# Mutating an antibody Fv against a CesT family chaperone

The target was a CesT family type III secretion system chaperone from an unclassified Hydrogenophaga. Its modelled binding site consisted mainly of beta strands and neighbouring loops.

Target sequence: MRYAALMHKLFEQTQLDNCQGTARTPHFEVDGTIVGLIPKGDSGLVMYVDLGHQPGNEIQLLEYNARANDEVSGCFVVVPNSGKVAYRFDVPLDALERTPSLPAWLQARVNQARTALASA

Starting Fv: VH: QVQLQESGPGLVKPSETLSLTCAVSGYSISDDFDWGWIRQPPGKGLEWIGSIYSYGNTYYNPSLKSRVTISVDTSKNQFSLKLSSVTAADTAVYYCAGQVFFYFYEENWGQGTLVTVSS VL: QSVLTQPPSVSAAPGQKVTISCSGSSSIIGGNYISWYQQLPGTAPKKLIYDTKNLPSGIPDRFSGSKSGTSATLGITGLQTGDEADYYCGTELNDDTDVFGGGTKLEIK

Every structure and outcome here was computed, and none was measured. The prefixes H: and L: mark the antibody's heavy and light chains, while target residues carry no prefix. Numbering is sequential along each chain rather than following an antibody scheme.

## The CDR3 and CDR2 loops

When H:F102L + H:Y103P was introduced into the starting Fv, predicted binding held steady. Neither the start nor this CDR-H3 variant could be placed reliably on the target, leaving no contacts to interpret. The start remained the current lead.

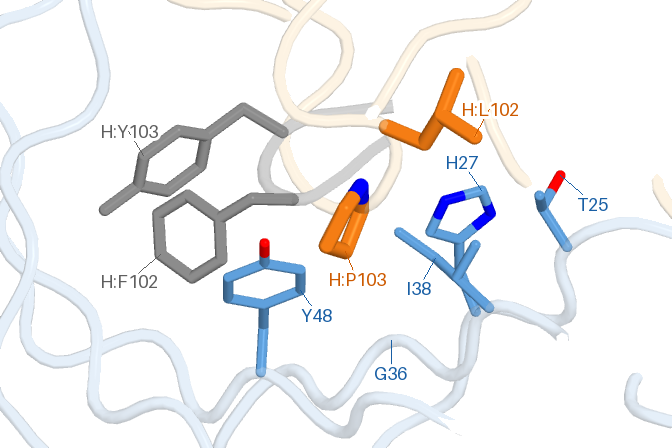
H:F102L + H:Y103P near target H27, I38 and Y48, with the old binder overlaid on the new pose, old side chains in gray, new ones in orange and target residues in blue. Dashes in these pictures mark polar contacts in a single prediction; a bond that most other predictions lack is treated as absent in the text.

Predicted binding strength for H:Y59K + L:D51Y was lower than for the current lead, and the candidate was dropped. It added a positive charge to CDR-H2 and removed a negative one from CDR-L2, but without a dependable pose the cause stayed unclear.

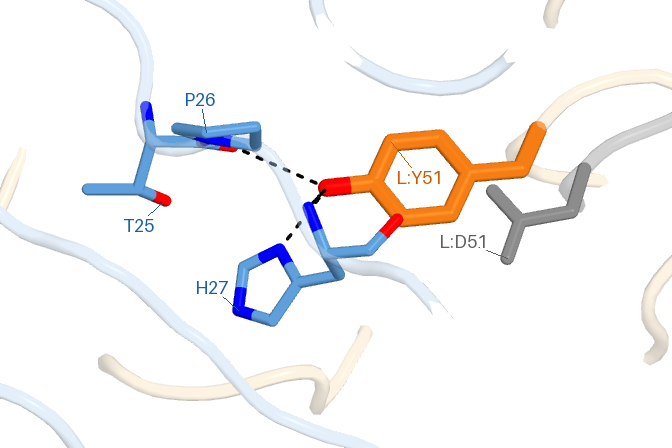
L:D51Y beside target T25, P26 and H27.

Introduced into the starting Fv, H:F102L + L:D95S was a predicted improvement and became the current lead. A credible pose emerged, with H:L102 resting against Y48 and L:S95, in CDR-L3, grazing A4, A23 and R24. Leucine offered a hydrophobic partner for the tyrosine ring, although it had brought no gain alongside H:Y103P. Either the serine mattered here or the proline had masked a benefit.

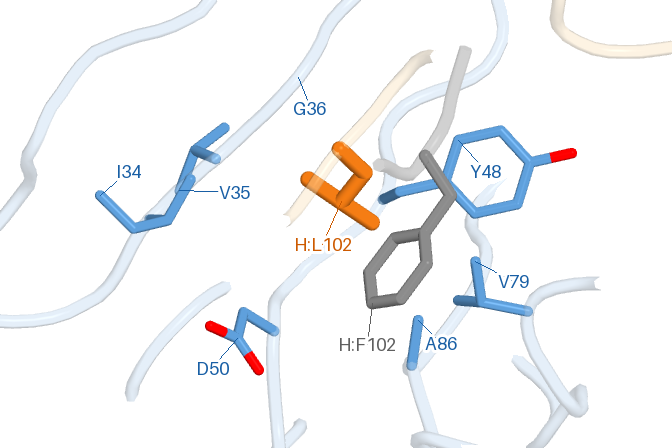
H:F102L among target I34, Y48 and V79.

## Around target R24 and P39

When H:Y53Q + H:L102Y entered the current lead, computed binding stayed level, and the pair was not kept. In CDR-H2, H:Y53 had hydrogen-bonded to R24 and leaned on R24, T25 and P39, whereas glutamine retained only the R24 packing. H:Y102 met Y48 as leucine had, while H:Y103 left D50. A new salt bridge from H:D34 to R24 and a hydrogen bond from H:N57 to the P39 backbone may have offset the losses.

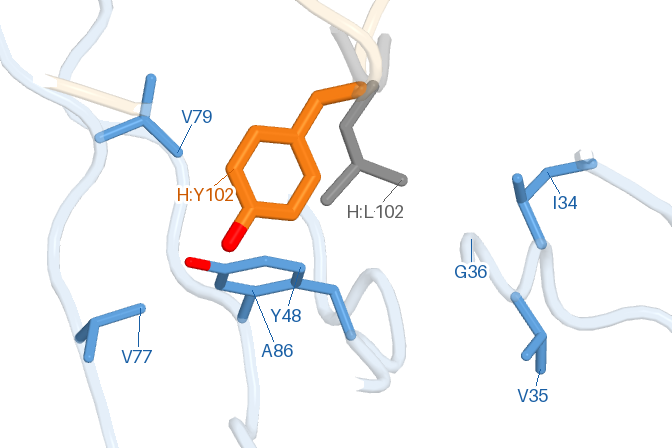
H:L102Y near target I34, Y48 and A86.

Modelled binding for H:S51N + L:S95G seemed level with the current lead, which stayed in place. Position H:51 in CDR-H2 only brushed R24 with either side chain. L:G95 traded serine's glancing contacts for a backbone-to-backbone hydrogen bond with T22, an interaction that needs no side chain. Elsewhere, H:Y103 shifted from D50 to S82.

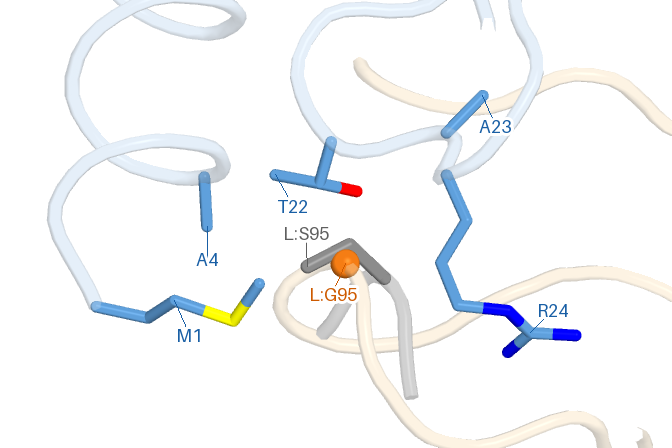
L:S95G beside target T22, A23 and R24.

## CDR-H2 and CDR-L1

H:Y55L + L:Y33F was a setback for predicted binding and was discarded. H:Y55 had nestled against I38, K40 and V46 and hydrogen-bonded to R88. In CDR-L1, L:Y33 had lain against C19 and Q20 and bonded to the C19 backbone. The candidate had no reliable pose. Both mutations removed a hydroxyl, so lost hydrogen bonding was a plausible cause, though neither could be blamed individually.

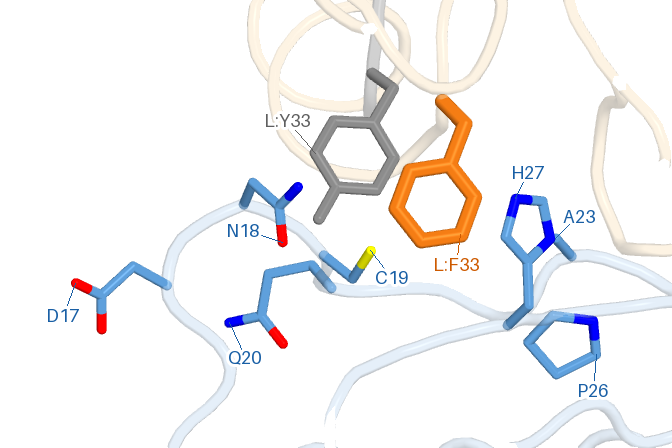
L:Y33F near target C19, Q20 and H27.

When H:Y53N + L:G31S was introduced, predicted binding improved greatly, making this the current lead. Asparagine gave up tyrosine's contacts with R24 and T25 and hydrogen-bonded to the P39 backbone. R24 gained a salt bridge with H:D34 and a hydrogen bond with H:S51. L:S31 skimmed T22, where glycine had made no lasting contact. The short amide may have secured the strand while leaving room for polar partners around the arginine, but its effect was not isolated.

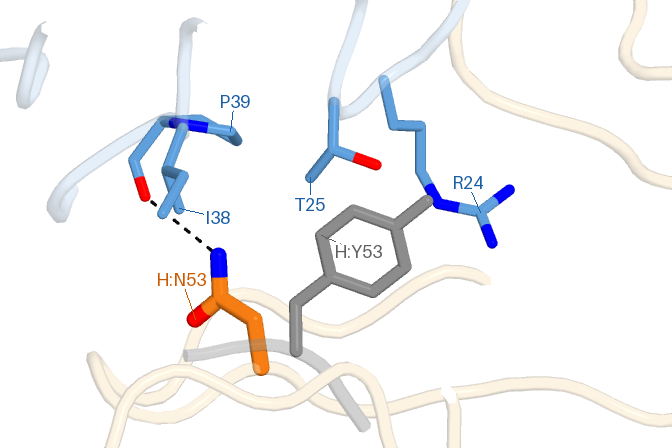
H:Y53N with target R24, T25, I38 and P39.

Computed binding strength for H:Y55I + L:Y33R was far lower than for the current lead, so it was rejected. H:Y55 had still engaged I38, K40, V46 and R88, and L:Y33 had rested on Q20. Replacing both again left the pose uncertain, suggesting that at least one of these tyrosines anchored the Fv.

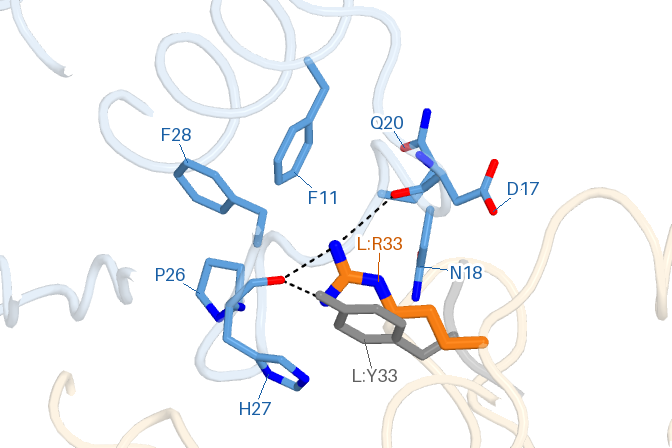
L:Y33R near target N18, Q20 and H27.

## The CDR1 and CDR3 loops

Introduced into the current lead, H:D34E + H:V100G improved predicted binding and was carried forward. In CDR-H1, glutamate preserved aspartate's salt bridge to R24 and also packed against it, perhaps through its longer reach. Position H:100 made no persistent target contact before or after, so any contribution from glycine was probably indirect. Hydrogen bonds also appeared from H:Y103 to D50 and from L:Y33 to Q20.

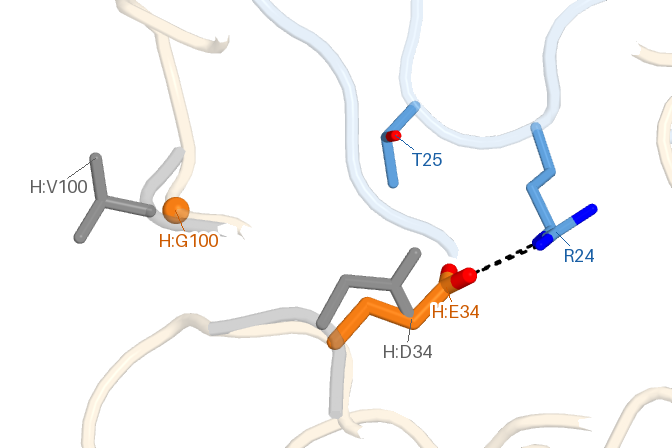
H:D34E + H:V100G with target R24 and T25.

When L:I28V + L:N94S was added, modelled binding held steady and the current lead stood. Both positions were peripheral before and after: L:28 had no stable target contact, and L:94 only grazed T22. Hydrogen bonds from H:S51 to R24, L:N32 to T22 and L:Y33 to Q20 disappeared, and the contacts did not explain why this cost so little.

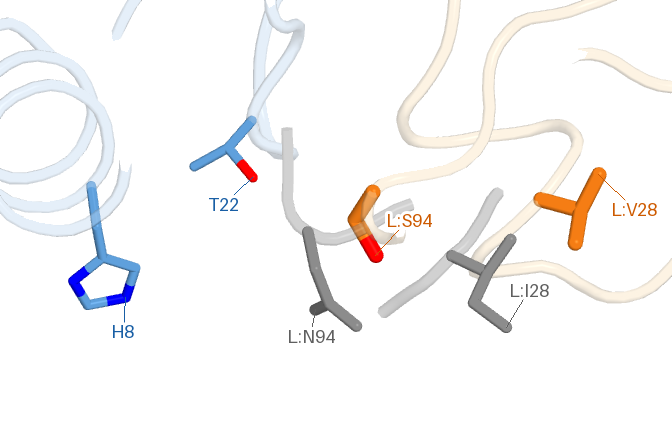
L:I28V + L:N94S with target H8 and T22.

## CDR-H3 on the target strands

Predicted binding for H:F101I + H:Y103P was about level with the current lead, and the pair was set aside. Isoleucine kept phenylalanine's packing against I38 and Y48 but lost V79. Proline gave up tyrosine's hydrogen bond to D50 and its contacts with V79 and K84. H:L102 also left Y48, and L:Y33 lost its bond to Q20. A new hydrogen bond from H:E106 to N81 may have partly compensated.

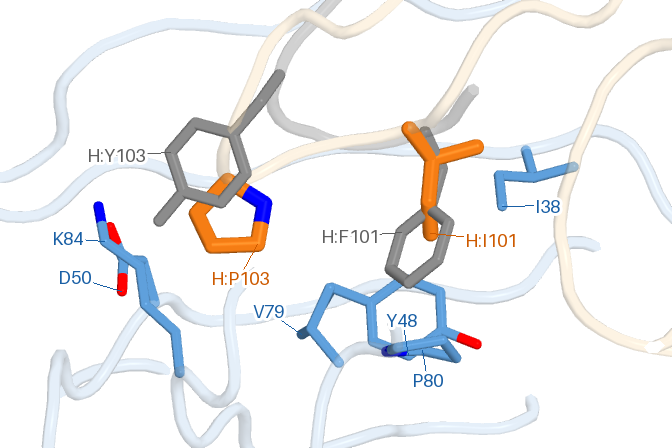
H:F101I + H:Y103P near target I38, Y48, D50 and V79.

H:F101I + H:F104W was a neutral change for computed binding and was not retained. H:I101 exchanged V79 for T25 while holding I38 and Y48. Tryptophan kept phenylalanine's packing against target H27, added a hydrogen bond to it and reached I34. The loss of the bond from H:Y103 to D50 may have helped cancel those gains.

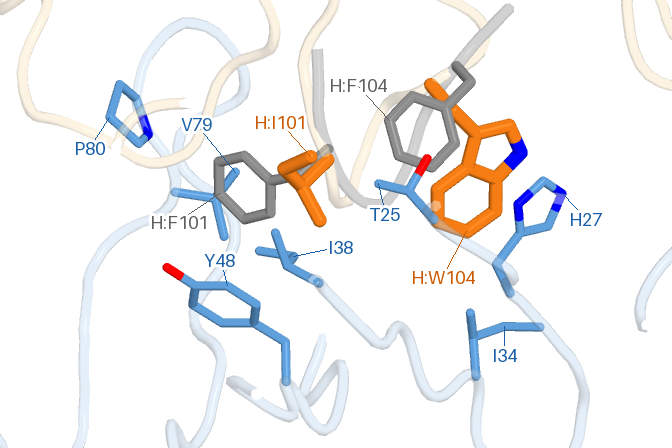
H:F101I + H:F104W among target H27, I34, I38 and Y48.

## The target's C19 to T25 loop and adjoining strands

When H:E34M + L:Y33P was introduced, predicted binding declined and the candidate was dropped. Uncharged methionine could not reproduce glutamate's salt bridge and merely brushed R24 and T25. Proline still touched Q20 but lacked tyrosine's hydrogen bond to it and its packing against C19. The bonds from H:S51 to R24 and H:Y103 to D50 also vanished. Lost charge pairing, the missing aromatic ring or both could have been responsible.

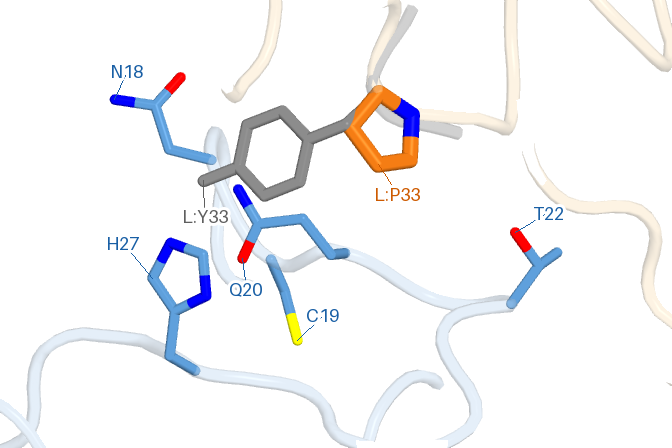
L:Y33P beside target C19, Q20 and T22.

Expected binding strength for H:F101I + L:N94S was similar to that of the current lead, which was kept. H:I101 held I38 and gained T25 but lost Y48 and V79, while L:S94 sat more closely against T22 than asparagine had. H:Y103 lost its bond to D50, and L:Y33 lost its C19 packing and Q20 bond. Across its different pairings, isoleucine seemed an adequate hydrophobic substitute at H:101.

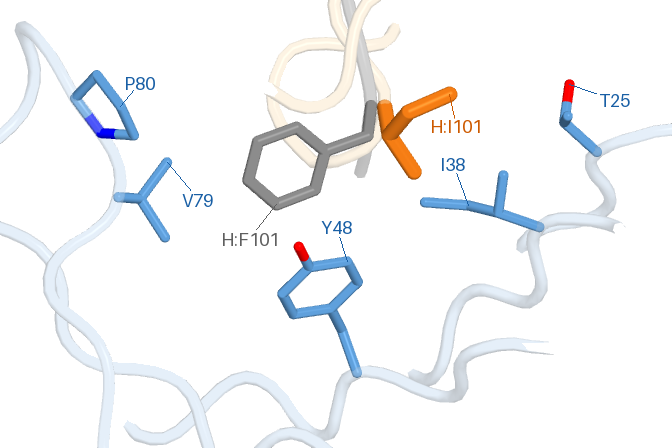
H:F101I near target T25, I38, Y48 and V79.

Introduced into the current lead, H:N53Q + H:L102G was a setback for predicted binding and was not adopted. Glutamine touched P39 without asparagine's hydrogen bond to its backbone, and glycine lost leucine's contact with Y48, only skimming target H27. R24 lost its H:E34 packing and H:S51 bond, and H:N57 left P39. The longer amide may have fitted less well, or glycine may have loosened CDR-H3.

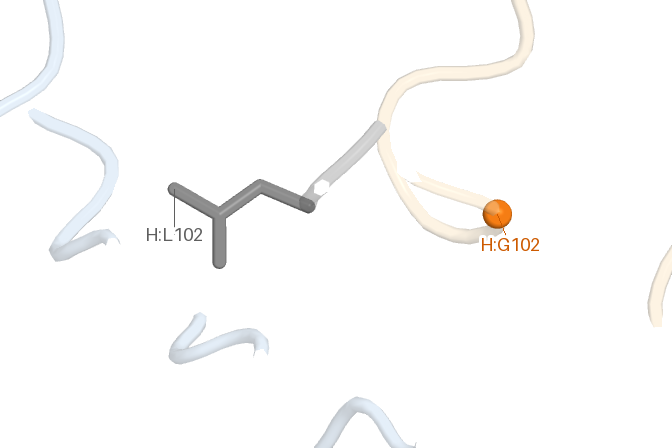
H:L102G, with the old binder overlaid on the new pose and no target residue close enough to draw.

## The whole interface

The best design overall carried H:D34E + H:Y53N + H:V100G + H:F102L + L:G31S + L:D95S. Its predicted binding was far better than that of the start, and its interface was modelled with moderate confidence.

Final Fv: VH: QVQLQESGPGLVKPSETLSLTCAVSGYSISDDFEWGWIRQPPGKGLEWIGSINSYGNTYYNPSLKSRVTISVDTSKNQFSLKLSSVTAADTAVYYCAGQGFLYFYEENWGQGTLVTVSS VL: QSVLTQPPSVSAAPGQKVTISCSGSSSIIGSNYISWYQQLPGTAPKKLIYDTKNLPSGIPDRFSGSKSGTSATLGITGLQTGDEADYYCGTELNSDTDVFGGGTKLEIK

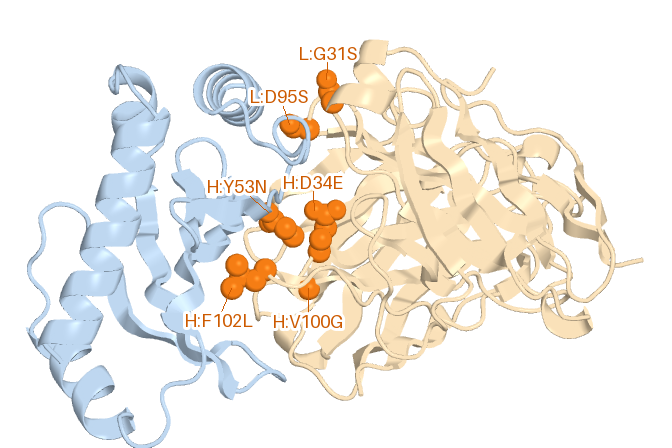
The final complex, with the target in pale blue, the binder in pale orange and side chains that differ from the start as orange spheres.

The predictions favored surrounding target R24 with acidic and polar groups: salt bridges from H:E34, L:E92 and L:D98, and a hydrogen bond from H:S51. They also favored short polar residues against target backbone, with H:N53 at P39 and L:S95 at T22. Tyrosines at H:55 and L:33 combined packing with hydrogen bonding, while hydrophobic side chains at H:101 and H:102 covered the patch formed by I38, Y48 and V79.

Positions H:101, H:103 and H:104 tolerated the substitutions tried, and an extra hydrogen bond did not guarantee a predicted gain. Because mutations came in pairs, the cautions also apply to pairs. The predictions disfavored replacing both H:Y55 and L:Y33, removing the H:34 charge along with the L:33 aromatic ring, lengthening H:N53 while stripping the H:102 side chain, and combining lysine at H:59 with tyrosine at L:51.